A tyrosine sits between two cysteines at the start of a helix, offering a binder a broad ring to rest against. It belongs to our target, a bacterial glutaredoxin domain-containing protein.

Target sequence: MAIIVYSKPACVYCEKAKALLTRLGYEYTVKVVSKDLSLEELFKELGKQVRTIPQIVIDSKHIGGYNELVEYFINKGKINFKGEKID

The starting design, a 93-residue minibinder: SHLSKKEKMALYKKNANSFIALLKKFPKSKKAQKLIKLIKTFIDVINEIDPNEPDLKPYDLYGKGHGGGEMAQLRKNTKQLQRKTIKLVKELQ

All structures and binding effects here are inferred by computation, not observed in experiments.

That tyrosine is the target's Tyr13, and it meets Leu56 and Pro58 from a long binder loop. Farther along the loop, Leu61 nestles among target Leu39, Phe43 and residues 50 to 53. The binder's second helix reaches target Arg23, Leu24 and Ile74, while its third lies along Asn67, Glu71 and Ile74. Each variant mutates the binder, starting from the best design so far, and is judged against that design.

## Variant 1: position 62

The first mutation is tyrosine 62 to phenylalanine, at a loop position with no consistent target contact. The result is a large predicted gain, and it is kept.

Phe62 packs against target Arg51, and the binder shifts: helix 2 gives up contacts with target Arg23 and Leu24 and finds Asn80 and Phe81. Removing the hydroxyl from the ring's tip may let the loop settle differently, so the benefit could lie mostly in the new pose.

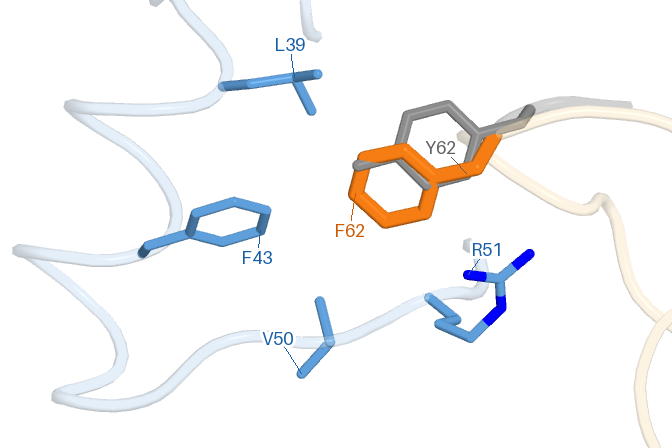
Tyrosine 62 to phenylalanine, with the old side chain gray, the new one orange, and target Leu39, Phe43, Val50 and Arg51 blue. In every panel, a dashed line is a polar contact in that particular model; the text goes by what most predictions agree on, which may be fewer bonds.

## Variant 2: positions 59, 61 and 81

This variant combines tyrosine 59 to valine, leucine 61 to glutamine and leucine 81 to tyrosine. Tyr59 touches target Lys8, Cys11 and Ile53, Leu61 fills the pocket between target Leu39 and Ile53, and Leu81 leans on target Phe81. The set is predicted to be very damaging and is dropped.

No reliable bound arrangement emerges. A polar glutamine in a greasy pocket is one suspect, but the mutations cannot be separated.

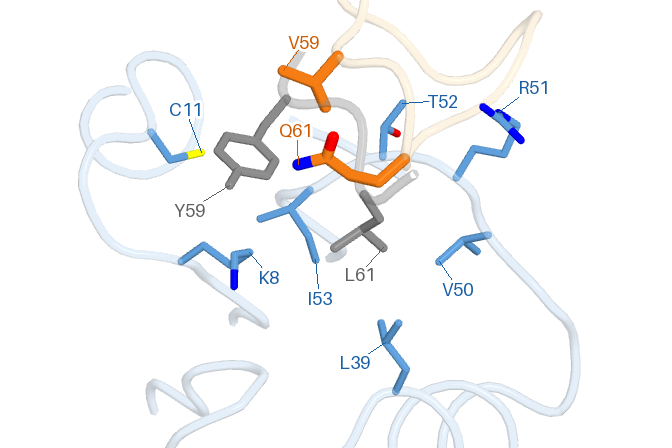
Leucine 61 to glutamine and tyrosine 59 to valine, overlaid on the earlier pose with target Lys8, Cys11, Leu39, Arg51 and Ile53.

## Variant 3: position 81

Leucine 81 to aspartate changes a helix 3 residue that rests on target Phe81. A large predicted loss follows, so leucine stays.

The binder cannot be placed with confidence. Burying a charge against an aromatic ring probably costs too much where leucine offered a hydrophobic match.

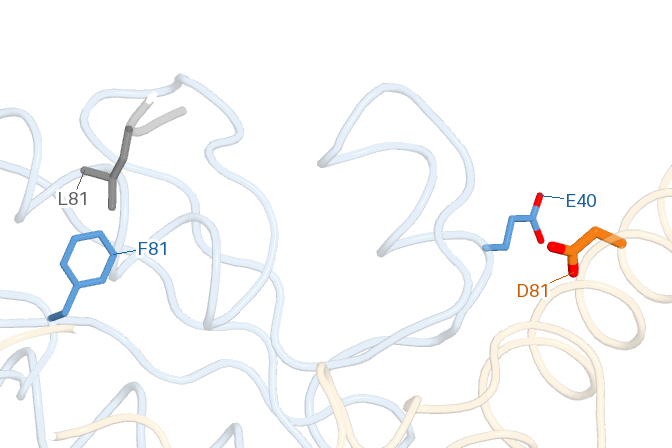
Leucine 81 to aspartate, overlaid on the earlier pose with target Glu40 and Phe81.

## Variant 4: position 41

In helix 2, threonine 41 to serine trims a residue that touches target Asn80 and Lys82 and hydrogen bonds to the Phe81 backbone. This is predicted to be advantageous and carries forward.

Serine preserves those contacts. Target Arg51 gains packing from binder Asp60 and loses a hydrogen bond from binder His66. The hydroxyl seems to be the useful part, and it may fit more easily without the neighboring methyl.

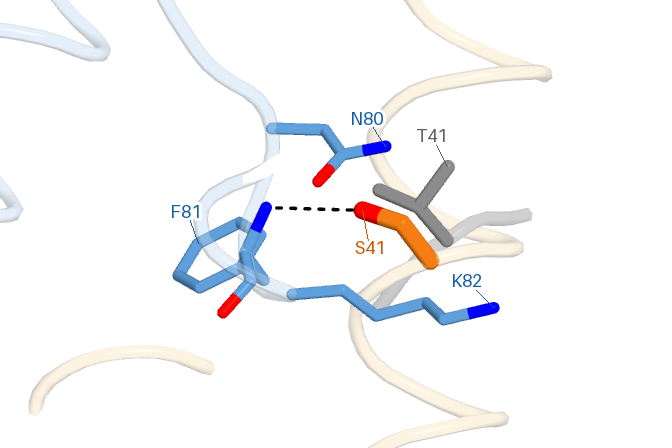
Threonine 41 to serine beside target Asn80, Phe81 and Lys82.

## Variant 5: position 82

Glutamine 82 to arginine alters a helix 3 position with no lasting target contact. The prediction is essentially unchanged, and the mutation is not kept. Arginine finds no partner either, which likely explains the indifference.

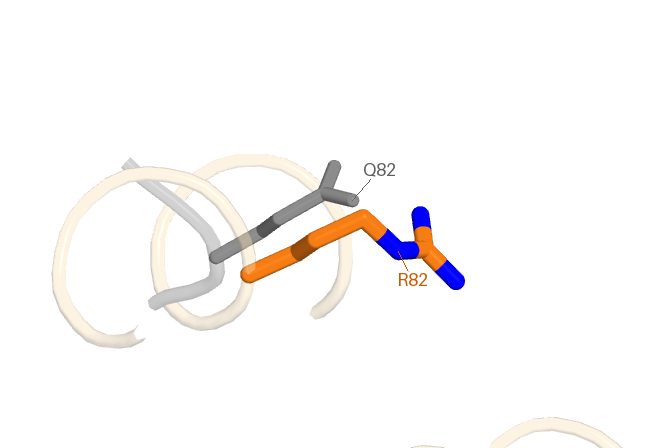
Glutamine 82 to arginine, with no target residue near enough to show.

## Variant 6: position 80

Next comes glutamine 80 to arginine, where the glutamine only grazes target Glu71. It is predicted to be tolerated, without displacing the best design so far.

Arg80 forms a salt bridge with Glu71, but binder Gln73 loses its hydrogen bond to that same glutamate. One polar contact may simply replace another.

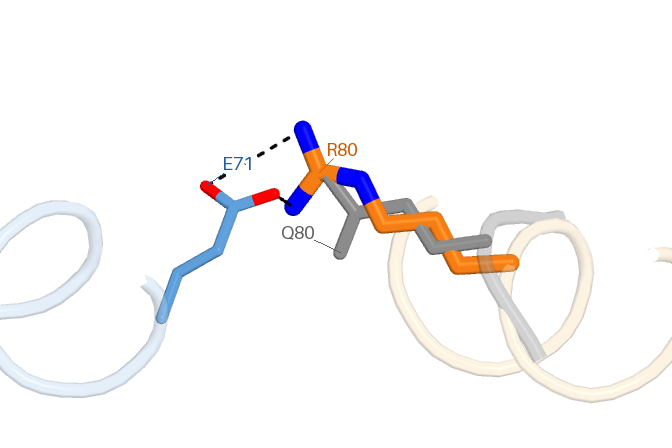
Glutamine 80 to arginine beside target Glu71.

## Variant 7: positions 38, 41 and 61

Here the mutations are leucine 38 to phenylalanine, serine 41 to histidine and leucine 61 to tyrosine. Leu38 touches target Ile74, Asn80 and Phe81, Ser41 meets target residues 80 to 82, and Leu61 occupies its pocket. Together they bring a large predicted loss and are discarded.

There is no trustworthy pose to inspect. Each replacement is bulkier, so crowding is plausible, though its location is unknown.

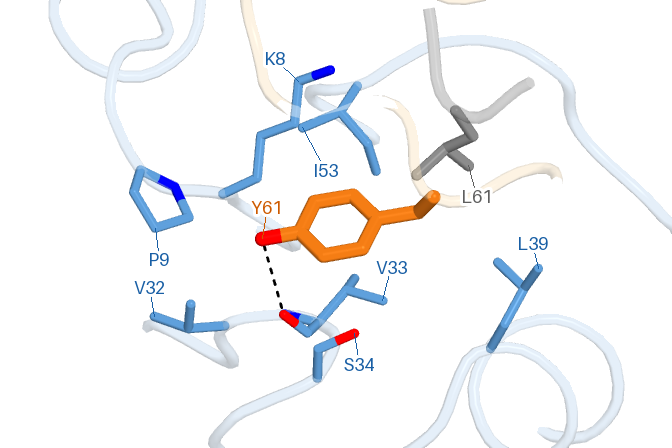
Leucine 61 to tyrosine, with target residues including Lys8, Val33, Leu39 and Ile53.

## Variant 8: positions 61, 81 and 84

Leucine 61 to tryptophan joins leucine 81 to tyrosine and lysine 84 to asparagine. The old residues contact the target's Leu39 pocket, Phe81 and Asn75, respectively. The combination is predicted to be severely damaging and is set aside.

Tyr81 and Asn84 retain their partners, and Trp61 reaches target Val33 and Leu42. However, binder Tyr59 loses its backbone hydrogen bond to target Ile53, and binder Pro58 leaves target Thr52. The big indole may pry the neighboring loop away, although it is not tested alone.

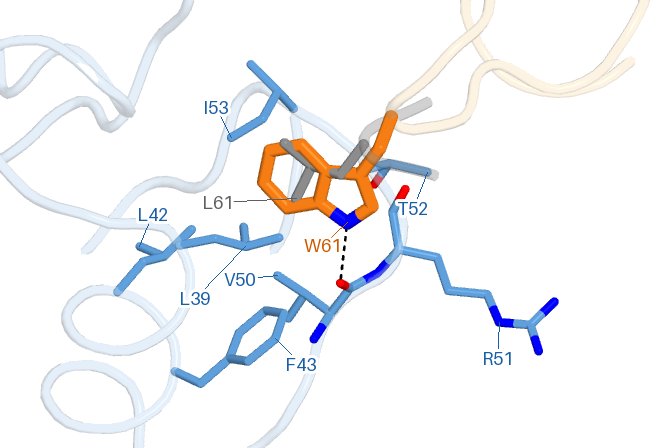
Leucine 61 to tryptophan among target Leu39, Leu42, Phe43 and residues 50 to 53.

## Variant 9: position 42

Phenylalanine 42 to leucine shrinks a helix 2 side chain lying against target Phe81. The predicted effect is neutral, and the best design so far stands.

Leucine still reaches Phe81, suggesting that this contact needs hydrophobic surface but not necessarily a ring.

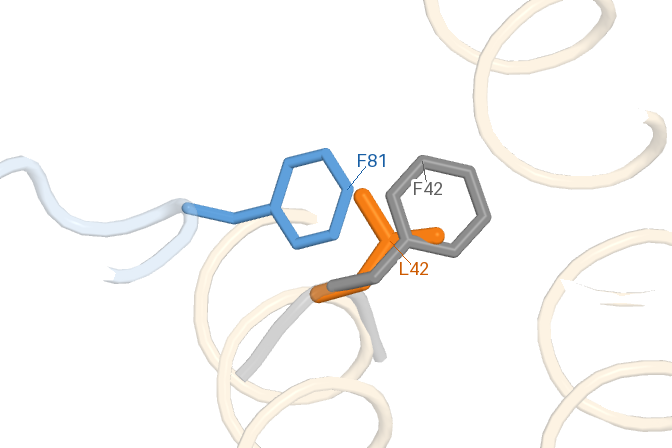
Phenylalanine 42 to leucine beside target Phe81.

## Variant 10: positions 15 and 73

Asparagine 15 to lysine is paired with glutamine 73 to phenylalanine. Asn15, in helix 1, has no regular target partner, while Gln73, in helix 3, hydrogen bonds to target Asn67 and Glu71. The pair yields a predicted gain, and both are kept.

Phe73 packs against target Asn67, Val70 and Phe81, and the backbones of binder Gly68 and Gly69 now hydrogen bond to Asn67. Covering this partly hydrophobic patch is a likely explanation. Lys15 stays off the interface, but an indirect contribution cannot be excluded.

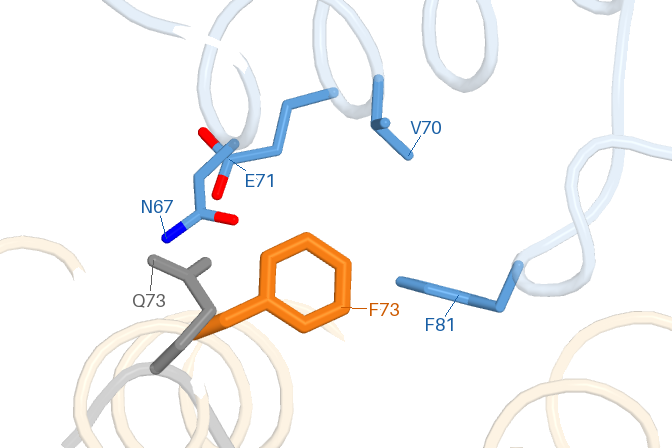
Glutamine 73 to phenylalanine among target Asn67, Val70, Glu71 and Phe81.

## Variant 11: position 76

Lysine 76 to arginine exchanges positive side chains at a salt bridge with target Glu71. The outcome is a predicted loss, so lysine remains.

Arginine bridges to both target Glu68 and Glu71, yet backbone hydrogen bonds vanish between binder Leu56 and target Tyr13, and between binder Gly68 and target Asn67. Accommodating the larger charged group may unseat the loop.

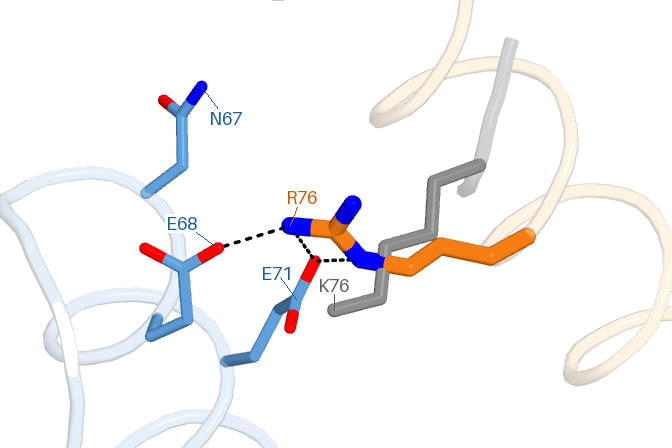
Lysine 76 to arginine near target Asn67, Glu68 and Glu71.

## Variant 12: positions 57, 62 and 76

This variant takes lysine 57 to phenylalanine, phenylalanine 62 to aspartate and lysine 76 to phenylalanine. Lys57 brushes target Tyr13, Phe62 rests on target Arg51, and Lys76 pairs with target Glu71. The predicted loss is large, and none is retained.

Neither Phe57 nor Asp62 holds a target contact, and Phe76 touches Glu71 with no charge to offer it. The missing salt bridge and lost backbone bonds to target Tyr13 and Asn67 may all contribute.

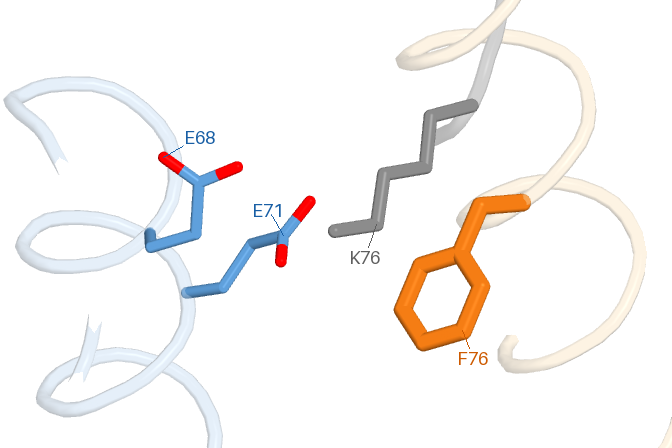
Lysine 76 to phenylalanine beside target Glu68 and Glu71.

## Variant 13: positions 42, 55 and 80

Phenylalanine 42 to leucine and glutamine 80 to arginine return, now with aspartate 55 to glutamate in the loop. Only Phe42 has a consistent target partner, Phe81. The trio is predicted to be advantageous and becomes the best design so far.

Leu42 keeps that contact, while Glu55 and Arg80 make no lasting ones. Elsewhere, binder Glu48 replaces Asp44 in pairing with target Lys82, binder Glu70 gains a backbone hydrogen bond to target Tyr13, and binder Lys76 reaches target Glu68. A subtle repositioning may be responsible, since the mutated residues' own contacts do not explain the gain.

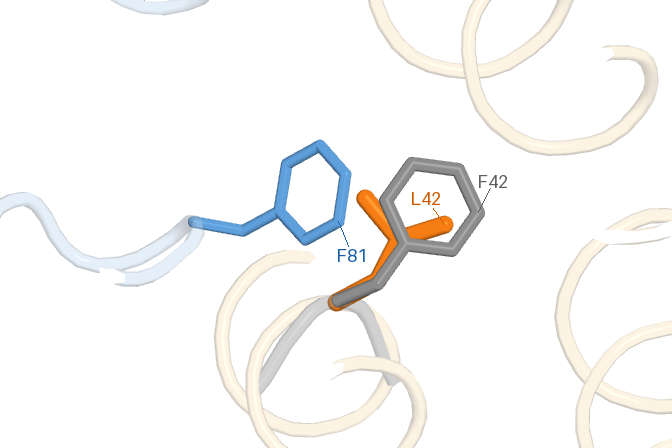
Phenylalanine 42 to leucine next to target Phe81.

## Variant 14: positions 69 and 73

Glycine 69 to tyrosine accompanies phenylalanine 73 to tryptophan. Gly69 bonds through its backbone to target Asn67, and Phe73 covers target Asn67, Val70 and Phe81. This pairing is predicted to be highly damaging and goes no further.

Tyr69 only skims Asn67, and both glycine positions lose their bonds to it. Trp73 gains a hydrogen bond to target Glu71 but leaves Val70. The turn may need glycine's flexibility, the patch may be too small for tryptophan, or both.

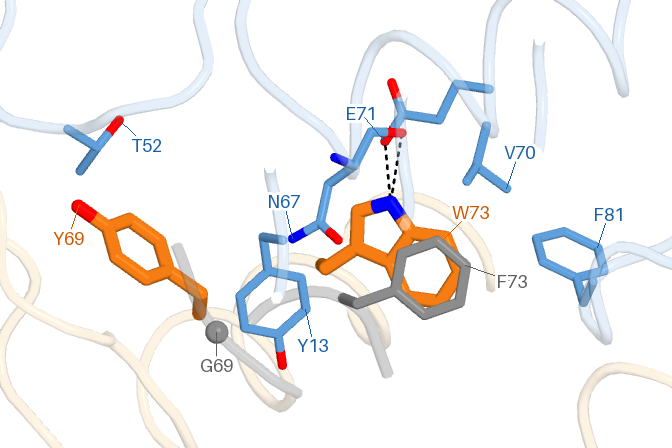
Glycine 69 to tyrosine and phenylalanine 73 to tryptophan near target Tyr13, Asn67, Val70, Glu71 and Phe81.

## Variant 15: position 80

Arginine 80 to threonine replaces a residue that currently has no stable target contact. There is no appreciable predicted change, and arginine stays. Threonine does not engage the target either, consistent with a permissive position at the rim.

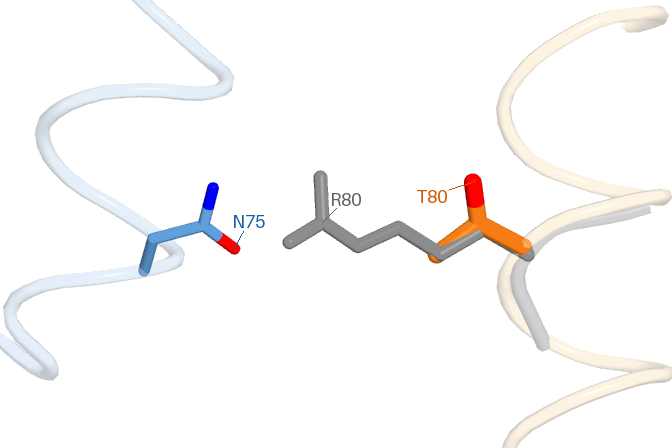
Arginine 80 to threonine near target Asn75.

## Variant 16: positions 58, 60 and 80

Proline 58 to histidine comes with aspartate 60 to glutamine and arginine 80 to glutamine. Pro58 sits against target Tyr13 and Thr52, Asp60 grazes target Arg51, and Arg80 is unengaged. The variant shows a large predicted loss and is dropped.

His58 keeps proline's partners and adds a hydrogen bond to target Asn67, while the glutamines make little or no contact. Binder Leu56, however, loses its packing with target Val12 and its backbone bond to Tyr13. Proline's rigidity may have held the loop in shape, though the other mutations could share the blame.

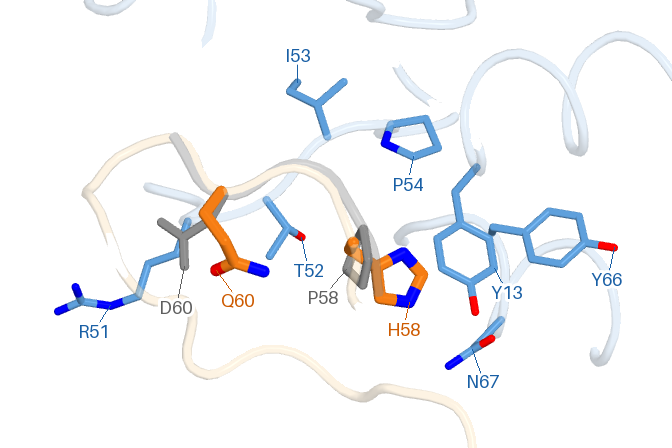
Proline 58 to histidine and aspartate 60 to glutamine near target Tyr13, Arg51, Thr52 and Asn67.

## Variant 17: position 59

Tyrosine 59 to valine now appears alone. The tyrosine touches target Lys8, Cys11 and Ile53, pairing backbones with the last. Valine is predicted to be tolerated, though it is not adopted.

It loses the packing with Ile53 but preserves the other contacts, including the backbone bond. The main chain probably matters more than the ring, which points suspicion in variant 2 toward positions 61 and 81.

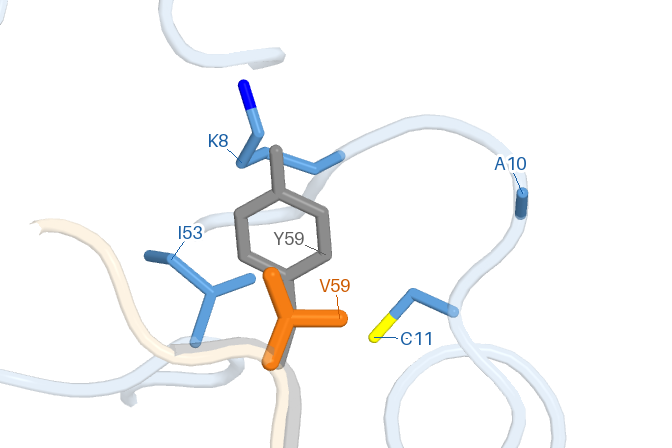
Tyrosine 59 to valine among target Lys8, Ala10, Cys11 and Ile53.

## Variant 18: positions 57 and 62

Lysine 57 to valine is combined with phenylalanine 62 to serine. Lys57 lightly touches target Tyr13, and Phe62 lies against target Leu39 and Arg51. Predicted binding holds about level, and neither mutation is kept.

Val57 remains at the fringe, and Ser62 still meets Arg51. A ring therefore seems dispensable here, supporting the idea that variant 1 owed more to removing tyrosine than to adding phenylalanine.

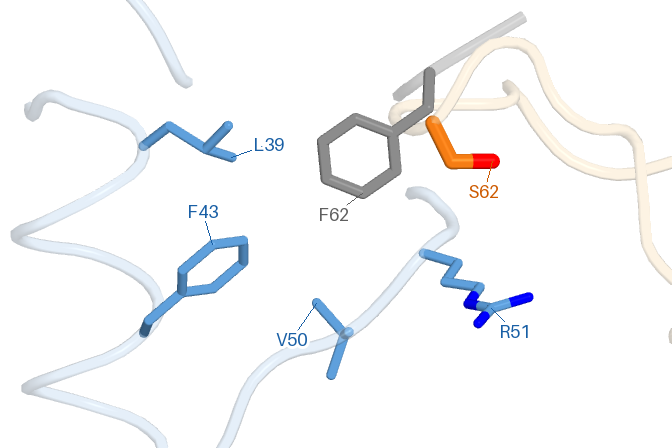
Phenylalanine 62 to serine near target Leu39, Phe43, Val50 and Arg51.

## The resulting design

The best design overall is variant 13, a large predicted gain over the start, with a confidently modelled interface. Its new residues are Lys15, Ser41, Leu42, Glu55, Phe62, Phe73 and Arg80.

Final sequence: SHLSKKEKMALYKKKANSFIALLKKFPKSKKAQKLIKLIKSLIDVINEIDPNEPELKPYDLFGKGHGGGEMAFLRKNTKRLQRKTIKLVKELQ

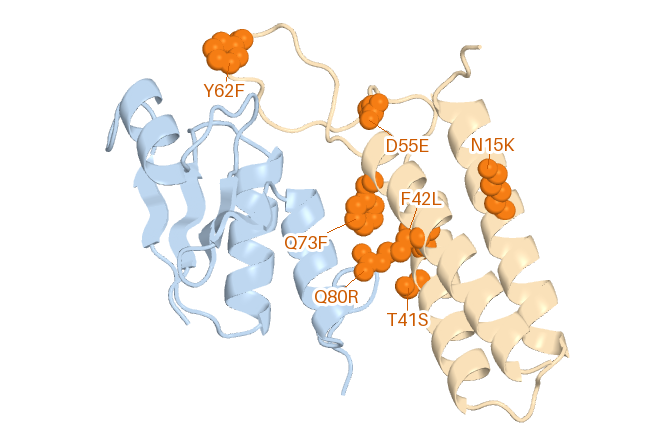
The final complex, with the target pale blue, the binder pale orange, and side chains that differ from the start as orange spheres.

## What this target wants

The predictions favor a binder loop that grips with its backbone: Leu56 to target Tyr13, residue 59 to target Ile53, Leu61 to target Arg51, and Gly68 and Gly69 to target Asn67. Leucine at 61, proline at 58 and glycine at 69 look worth preserving, although each was replaced only alongside other mutations. Position 59 accepts tyrosine or valine, and 62 accepts phenylalanine or serine, with tyrosine disfavored.

On the helices, the predictions favor surrounding target Phe81 with hydrophobic side chains: binder Leu38, Val45, Phe73, Leu81, and leucine or phenylalanine at 42. A small hydroxyl side chain suits binder position 41, and lysine suits 76, facing target Glu68 and Glu71. Binder positions 80 and 82 appear permissive.

The changes to avoid, by these predictions, are a negative charge at binder position 81, arginine at 76 and, less certainly, extra bulk at 61 or around 69 and 73. Above all, a new side-chain contact tends to be a poor trade when it costs the loop its backbone hydrogen bonds to the target.